# Designing a nanobody against an ABM domain-containing protein

The target, an ABM domain-containing protein: MLGPRHRRARDGVAFAVVIEVDNSREDPEEGRRGLREELLPVLRGLPGFQSAQLMAAHERGLGFACVVFATREQAEELAGWFTVGAVIRPGVTVVRNEVIEVVASA

The starting binder, a nanobody (VHH): QVQLQESGGGLVQAGGSLRLSCAASGGTVNLFYMAWFRQAPGKAREFAAGINLKLGITDYEDSVKGRFTISRDNAKNTMYLQMNSLKPEDTAVYYCAASSYFSARVLVSESDYDYWGKGTQVTVSS

A model of the two together, with the target as the first chain:
């Protein structure tokens, strides 16, 4: 009987992709539609997806996403799609992108 | 800056086949969608086929469905259009286009695309 691969799995440890965007040039209603109808369905289909919080404060030109995956590698895959400086929708530019451990959630 | 280079156009008899290629270079990591548009003589440039580079999902304009197949080779940053059972009405300049917009929908409008190739002529004779 072969054992598991030598790569350690960390049960219960999850990783978030934390993305901040400048959405100051985006129409707020189009922004909300895009998040609900275009981005969220794609995220739900990604390997290891656990949850997403997609947030916007258009009065401050701020969009923020916290997308949780089962492994660091899965989170890093998504993070690599949204490099800092990328224009990912009309009027939406990535200003920060980090992969960090989820310490606690409710 | 992303640059797109088409190749593979030419003259072919009706019923024949051609394979178009579009090589992408530059900041290609941020590309989410690539497509072929075509412009027949005297007509507007229109969507023909597209592929979501992250999800692999493809879509086709009705008149080419079943005859054209879009594909990609991520290792070469190249998109292909296999065109079979060609007809005279397929005669057009074919353009490669690319978008950095992340979307689950099909991107059929020219305004959805940031980057464009110079085009390659396809001529189908009867």
């Amino acid at each position: 009987m072969l054992g598991p691969r030598h790569r350690r799995a960390r049960d219960g440890v999850a990783f978030a992709v934390v993305i901040e965007v400048d959405n100051s040039r985006e129409d707020p209603e189009e922004g909300r539609r895009g998040l609900r109808e275009e981005l969220l369905p794609v995220l739900r289909g990604l390997p290891g997806f656990q949850s997403a919080q997609l947030m916007a404060a258009h009065e401050r030109g701020l969009g923020f996403a916290c997308v949780v995956f089962a492994t660091r590698e899965q989170a890093e895959e998504l993070a690599g799609w949204f490099t800092v400086g990328a224009v990912i929708r009309p009027g939406v530019t990535v200003v920060r992108n980090e992969v960090i451990e989820v310490v606690a959630s409710a | 800056q992303v640059q797109l280079q088409e190749s593979g156009g030419g003259l072919v008899q009706a019923g024949g086949s051609l394979r178009l290629s579009c090589a992408a270079s530059g900041g290609t990591v941020n590309l989410f969608y690539m497509a072929w548009f075509r412009q027949a003589p005297g007509k507007a440039r229109e969507f023909a086929a597209g592929i979501n580079l992250k999800l692999g999902i493809t879509d086709y304009e009705d008149s080419v469905k079943g005859r054209f197949t879009i594909s990609r080779d991520n290792a070469k940053n190249t998109m292909y259009l296999q065109m079979n059972s060609l007809k005279p009405e397929d005669t057009a300049v074919y353009y490669c286009a690319a978008s950095s917009y992340f979307s689950a929908r099909v991107l059929v409008s020219e305004s959805d695309y940031d980057y464009w190739g110079k085009g390659t002529q396809v001529t189908v004779s009867s």

The site spans helical target residues, including Glu38, Leu39, Val42 and Trp81, and loop residues from Phe82 to Pro90. The nanobody meets it with Asn30 and Phe32 in CDR1, Lys54 and Leu55 in CDR2, and Ser100 through Arg105 in CDR3. Numbering runs sequentially along each chain and follows no antibody scheme.

Every structure and every change in binding here is computed, and none is confirmed by measurement. Each mutant is made from the best design so far and compared with it.

## 1. Lys54Arg/Ser100Thr

Claim: this mutant binds better than the starting design. Agree or disagree?

Disagree; it is predicted to bind far worse. In the starting binder, Lys54 lies against target Trp81, and Ser100 hydrogen-bonds to the backbone of target Val87. Both substitutions keep the chemistry but add bulk, which may crowd these contacts. The mutant has no reliable pose, and neither substitution can be singled out.

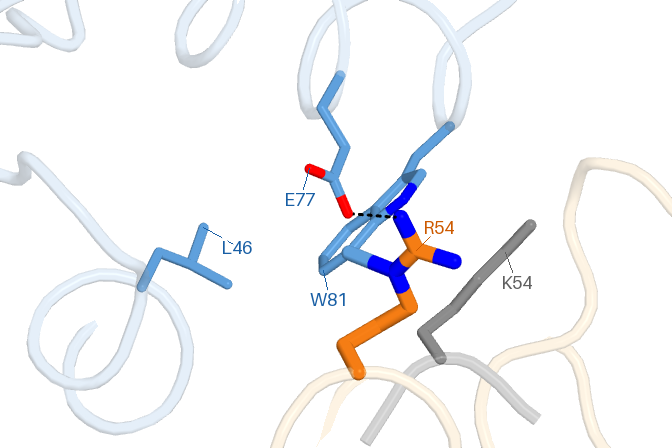
Binder Lys54Arg near target Leu46, Glu77 and Trp81, with the old side chain gray, the new one orange and target residues blue. Dashes in these pictures mark polar contacts in a single prediction; the text goes by what most predictions agree on, which may be fewer bonds.

## 2. Arg105Leu

Does this mutant lose affinity for the target?

No, predicted affinity is about the same. Binder Arg105 forms a salt bridge with target Glu38, whereas leucine finds no lasting partner. Binder Leu55 meanwhile gains contact with target Trp81. The bridge may be worth little, or the new packing may offset its loss. Arg105 stays.

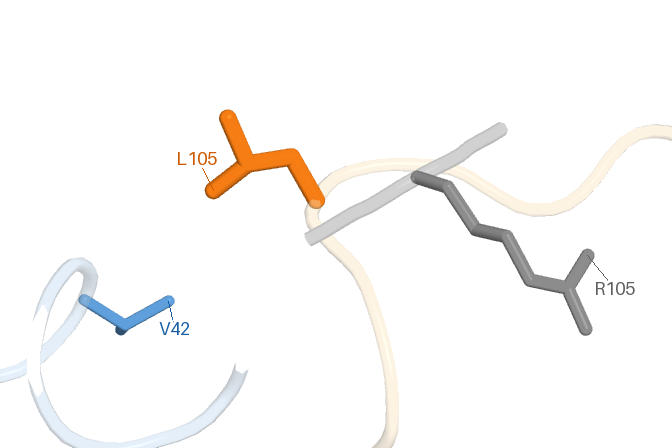
Arg105Leu with target Val42, the old binder laid onto the new pose.

## 3. Asn30Asp/Tyr101Arg

Is this pair positive, negative or null for affinity?

Strongly negative, by prediction. Binder Asn30 hydrogen-bonds to target Thr83, and binder Tyr101 rests on target Arg89 and Pro90. Aspartate gives up a hydrogen-bond donor, and arginine could bring a like charge near target Arg89. Either might hurt, but no dependable pose emerges to show how.

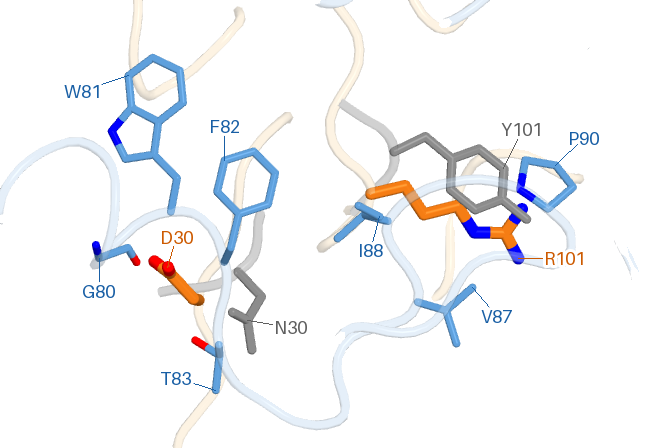
Asn30Asp/Tyr101Arg with target Gly80, Trp81, Phe82, Thr83, Val87, Ile88 and Pro90.

## 4. Phe102Tyr

Claim: this mutant is a better binder than the best design so far. Agree or disagree?

Agree; it is predicted to bind far better. Binder Phe102 packs against target Leu39, Val42, Trp81 and Phe82. Tyrosine keeps Leu39 and Phe82 but trades the others for Gly34, Glu38, Ile88 and Arg89, while the main-chain hydrogen bond to target Ile88 persists.

The ring now bridges helix and loop more broadly. Its hydroxyl may suit these more polar surroundings, although no hydrogen bond from it is seen. Tyr102 is carried forward.

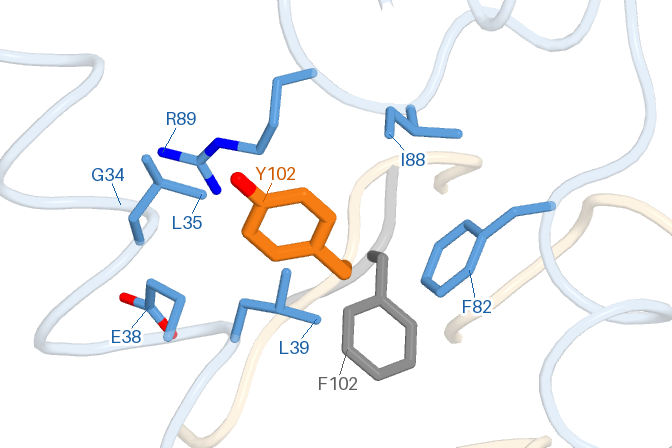
Phe102Tyr with target Gly34, Leu35, Glu38, Leu39, Phe82, Ile88 and Arg89.

## 5. Tyr101Met

Does this substitution cost affinity?

Yes, a large loss is predicted. Binder Tyr101 now covers target Val87, Ile88, Arg89 and Pro90, and the mutant yields no trustworthy pose. Flat aromatic rings pack well against proline and arginine, and flexible methionine is probably a poor stand-in.

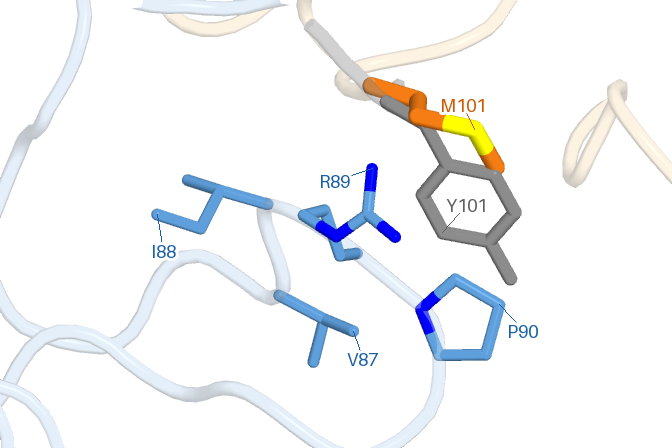
Tyr101Met with target Val87, Ile88, Arg89 and Pro90.

## 6. Ser100Val

Rate this substitution as positive, negative or null for affinity.

Negative, most likely. Valine cannot make the hydrogen bond from binder Ser100 to the target Val87 backbone, and only grazes Val87 and Ile88. The bonds from binder Asn30 to target Thr83 and from binder Tyr102 to target Ile88 also disappear. A small polar side chain seems to help hold the neighboring contacts in register.

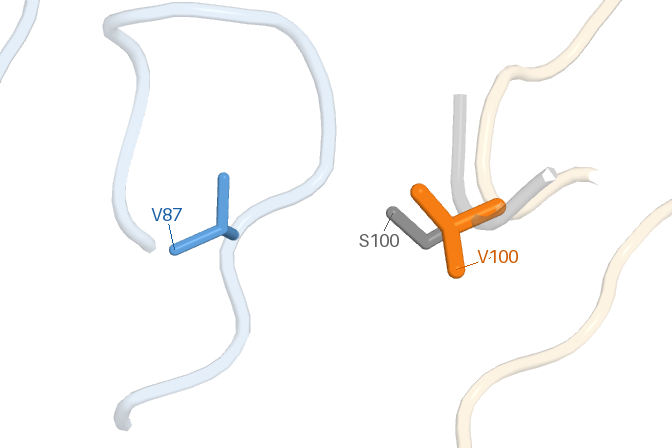
Ser100Val with target Val87.

## 7. Leu55Ile

Claim: this mutant improves on the best design so far. Agree or disagree?

Agree, its predicted binding is better. Both side chains at this CDR2 position pack against target Val42, so the contacts do not explain the gain. Isoleucine, branched nearer the backbone, may simply fit more snugly. Ile55 is carried forward.

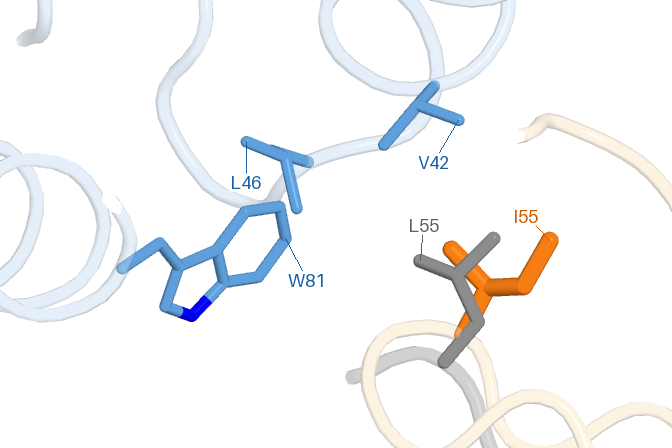
Leu55Ile with target Val42, Leu46 and Trp81.

## 8. Tyr102Phe

Does this mutant lose affinity?

Yes, its computed affinity falls sharply. The binder's ring returns to target Val42 and Trp81, giving up its packing with Gly34, Glu38, Ile88 and Arg89. Backbone hydrogen bonds from binder position 102 to target Arg89 and from binder Ala104 to target Glu38 also go. The hydroxyl evidently still matters with Ile55 present, so Tyr102 stays.

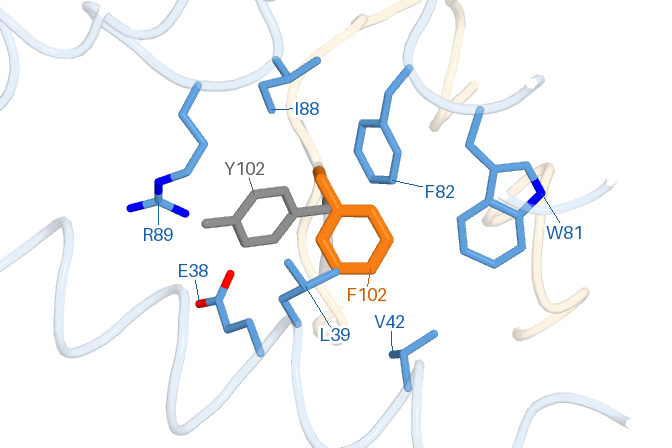
Tyr102Phe with target Glu38, Leu39, Val42, Trp81, Phe82, Ile88 and Arg89.

## 9. Tyr102Val

Is this substitution positive, negative or null for affinity?

Strongly negative, as modelled. Valine touches target Leu39, Trp81, Phe82 and Ile88 and keeps the main-chain bond to Ile88, but misses tyrosine's partners Gly34, Glu38 and Arg89. Binder Ser103 and Ala104 rearrange against the target helix, while binder Phe32 leaves target Phe82 and binder Ile55 leaves target Val42. As with phenylalanine, hydrophobic packing without tyrosine's reach appears insufficient.

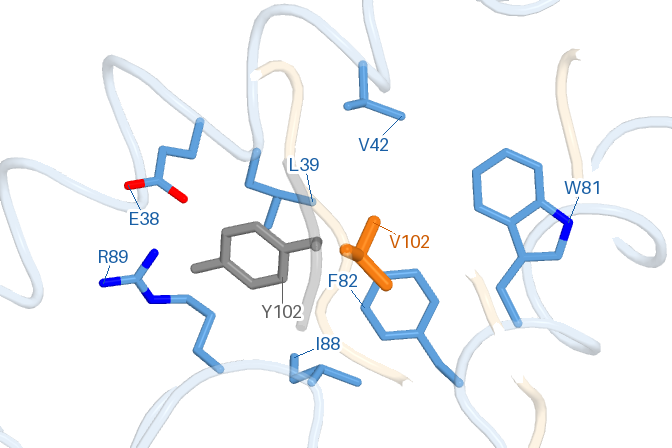
Tyr102Val with target Glu38, Leu39, Val42, Trp81, Phe82, Ile88 and Arg89.

## 10. Val29Lys/Asp114Asn

Claim: this mutant binds more tightly than the best design so far. Agree or disagree?

Agree, tighter binding is predicted. Binder Val29 in CDR1 brushes target Gly80, and lysine also brushes Trp81. Binder Asp114 in CDR3 has no stable contact, while asparagine just reaches target Val87. Binder Ala104 gains a main-chain hydrogen bond with target Glu38.

Both substitutions make the binder more positive, which might suit nearby acidic target residues such as Glu77. Such light contacts explain little, however, and the credit cannot be divided. Both are carried forward.

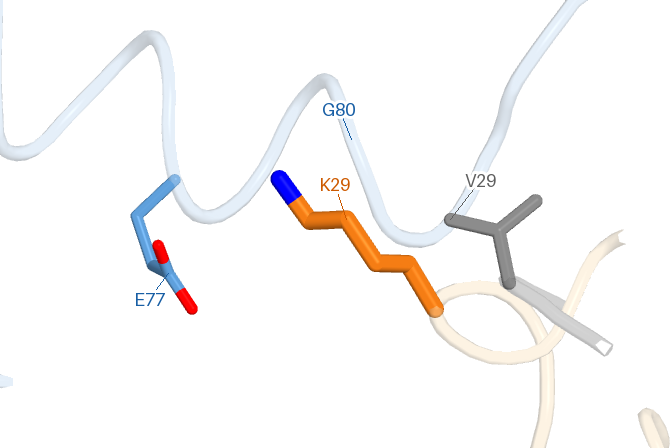
Val29Lys with target Glu77 and Gly80.

## 11. Asn30Gly/Tyr101Met

Does this pair weaken binding?

Yes, predicted binding is much weaker. Binder Asn30 now hydrogen-bonds to target Thr83 and the backbones of Gly80 and Trp81, and glycine loses these bonds. Binder Met101 keeps tyrosine's partners, target Ile88, Arg89 and Pro90, and adds Val87.

Binder Ile55 also leaves target Val42, and target Glu38 loses its main-chain bond with binder Ala104 and its salt bridge with binder Arg105. The disruption is widespread, and this mutant alone cannot assign it to either substitution.

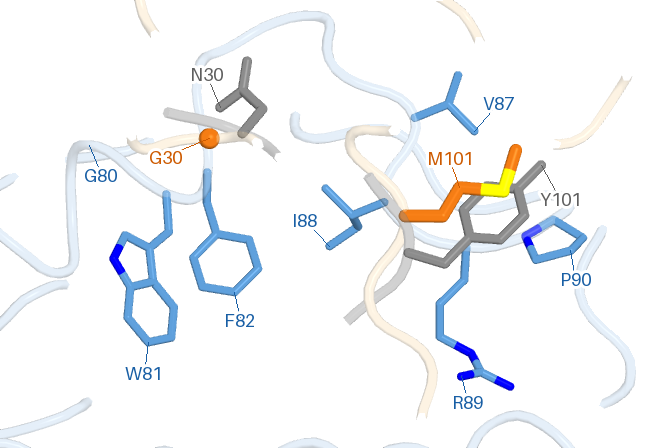
Asn30Gly/Tyr101Met with target Gly80, Trp81, Phe82, Val87, Ile88, Arg89 and Pro90.

## 12. Tyr101Val/Arg105Tyr

Rate this pair as positive, negative or null for affinity.

Very negative, most likely. No convincing pose is found. Binder position 101 loses the ring that covers target Ile88, Arg89 and Pro90. Position 105 loses the charge that pairs with target Glu38, though that charge also sits near the positive target Arg33. Since Arg105Leu is tolerated, suspicion leans toward Val101, but tyrosine at 105 is never tested alone.

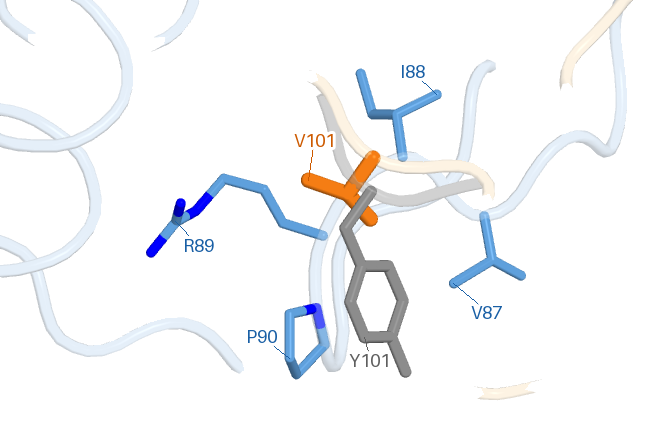
Tyr101Val with target Val87, Ile88, Arg89 and Pro90, the mutant laid onto the earlier design's pose.

## 13. Tyr101Met

Claim: with Lys29, Ile55 and Asn114 now in the binder, this substitution improves binding. Agree or disagree?

Disagree; it is predicted to bind worse, though less severely than in mutant 5. Methionine covers tyrosine's target partners plus Val87, and binder Phe32 gains target Val42. Yet binder Asn30 loses its bonds to the target Gly80 and Trp81 backbones. Touching more residues need not mean fitting better.

Mutant 11 differs only by Asn30Gly and suffers a larger drop, which suggests that Asn30 contributes in its own right.

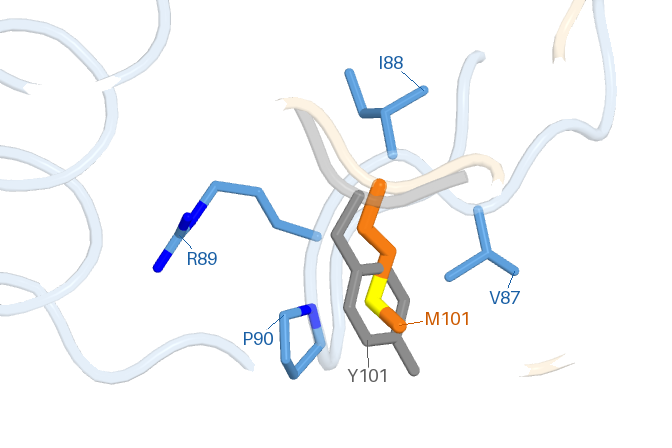
Tyr101Met with target Val87, Ile88, Arg89 and Pro90.

## 14. Ile55Ser

Does this mutant lose affinity for the target?

Yes, a loss is predicted. Binder Ile55 packs against target Val42, whereas serine makes no consistent contact. The main-chain bond between binder Ala104 and target Glu38 also goes. Serine is probably too short and polar for this hydrophobic spot.

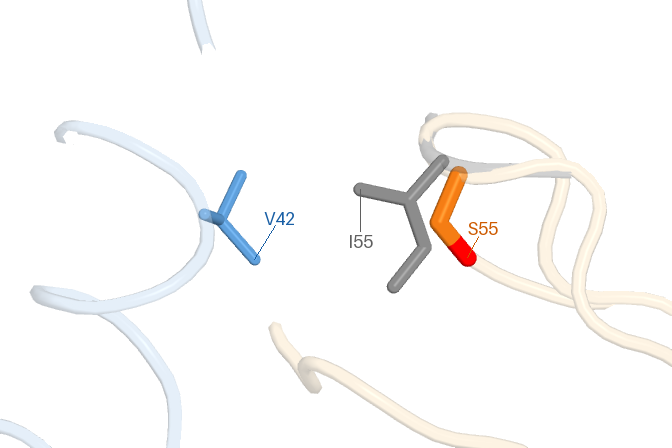
Ile55Ser with target Val42.

## 15. Ile55Ala/Tyr101Ser

Is this pair positive, negative or null for affinity?

Strongly negative in the prediction. The substitutions shrink the binder side chains that cover target Val42 and the Ile88 to Pro90 stretch, and the mutant has no reliable pose. Lost packing at either site, or both, could be responsible.

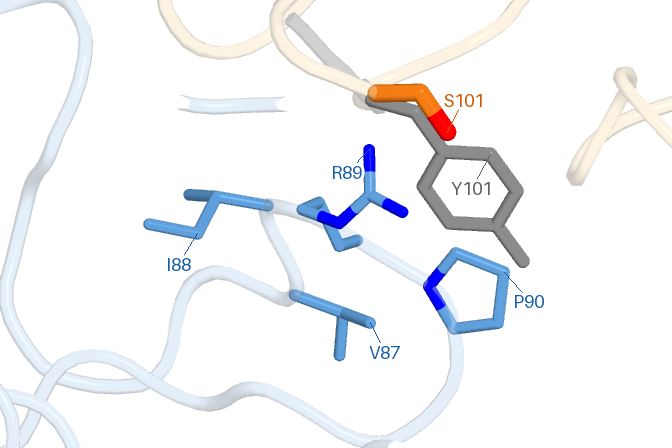
Tyr101Ser with target Val87, Ile88, Arg89 and Pro90, the mutant laid onto the earlier design's pose.

## 16. Ile55Phe/Tyr102Phe

Claim: this mutant is a better binder than the best design so far. Agree or disagree?

Disagree; its modelled binding is far worse. Binder Phe55 keeps target Val42 and adds Trp81, but binder Phe102 gives up packing with target Gly34, Glu38, Ile88 and Arg89 while picking up Val42. The binder shifts, breaking the bonds from its Asn30 to the target Gly80 and Trp81 backbones and from its Ser103 to target Glu38. Tyr102Phe alone is very costly in mutant 8, so the effect of Phe55 remains unclear.

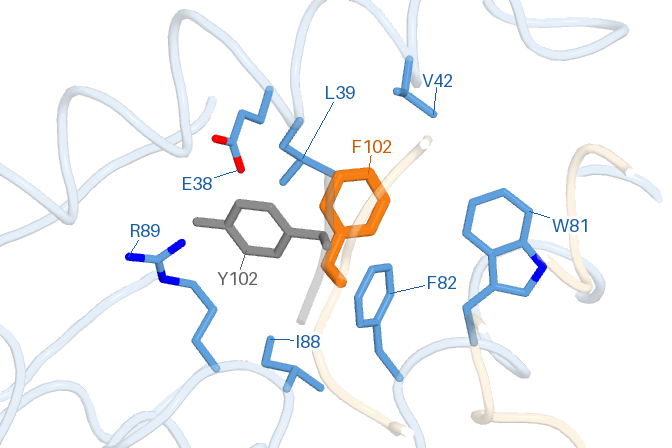
Tyr102Phe with target Glu38, Leu39, Val42, Trp81, Phe82, Ile88 and Arg89.

## The resulting design

The best design overall is mutant 10, which carries Val29Lys/Leu55Ile/Phe102Tyr/Asp114Asn. It is predicted to bind far better than the starting nanobody, with a confidently modelled interface.

Its sequence: QVQLQESGGGLVQAGGSLRLSCAASGGTKNLFYMAWFRQAPGKAREFAAGINLKIGITDYEDSVKGRFTISRDNAKNTMYLQMNSLKPEDTAVYYCAASSYYSARVLVSESDYNYWGKGTQVTVSS

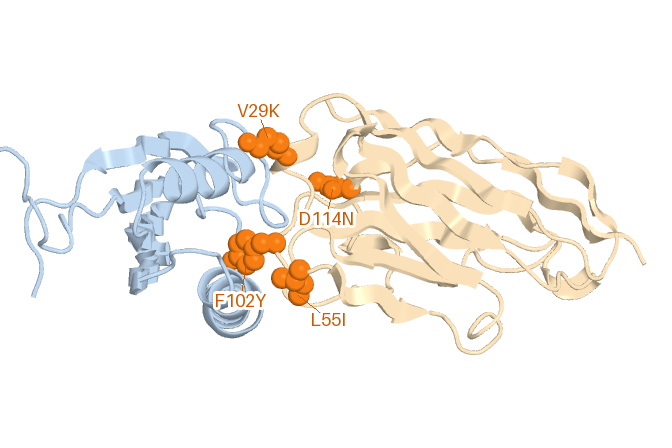
The whole final complex, with the target pale blue, the binder pale orange and side chains that differ from the start as orange spheres.

## What this target wants

The predictions favor a CDR3 built around adjacent tyrosines. Binder Tyr102 spans the target's Gly34 to Leu39 helix and its Phe82, Ile88 and Arg89, while binder Tyr101 covers target Ile88 through Pro90. Beside them, a small hydrogen-bonding serine at binder position 100 suits the target Val87 backbone.

Outside CDR3, they favor a branched hydrophobe at binder position 55 against target Val42, with isoleucine the best tried, and asparagine at 30 for target Gly80, Trp81 and Thr83. Lys29 and Asn114 are favored as a pair. Binder Phe32, Lys54, Ser103 and Ala104 also line the interface but are not tested individually, and the Arg105 salt bridge appears dispensable in the starting design.

The predictions argue against replacing either tyrosine, even with phenylalanine at 102, against a nonpolar side chain at 100, and against a small polar one at 55.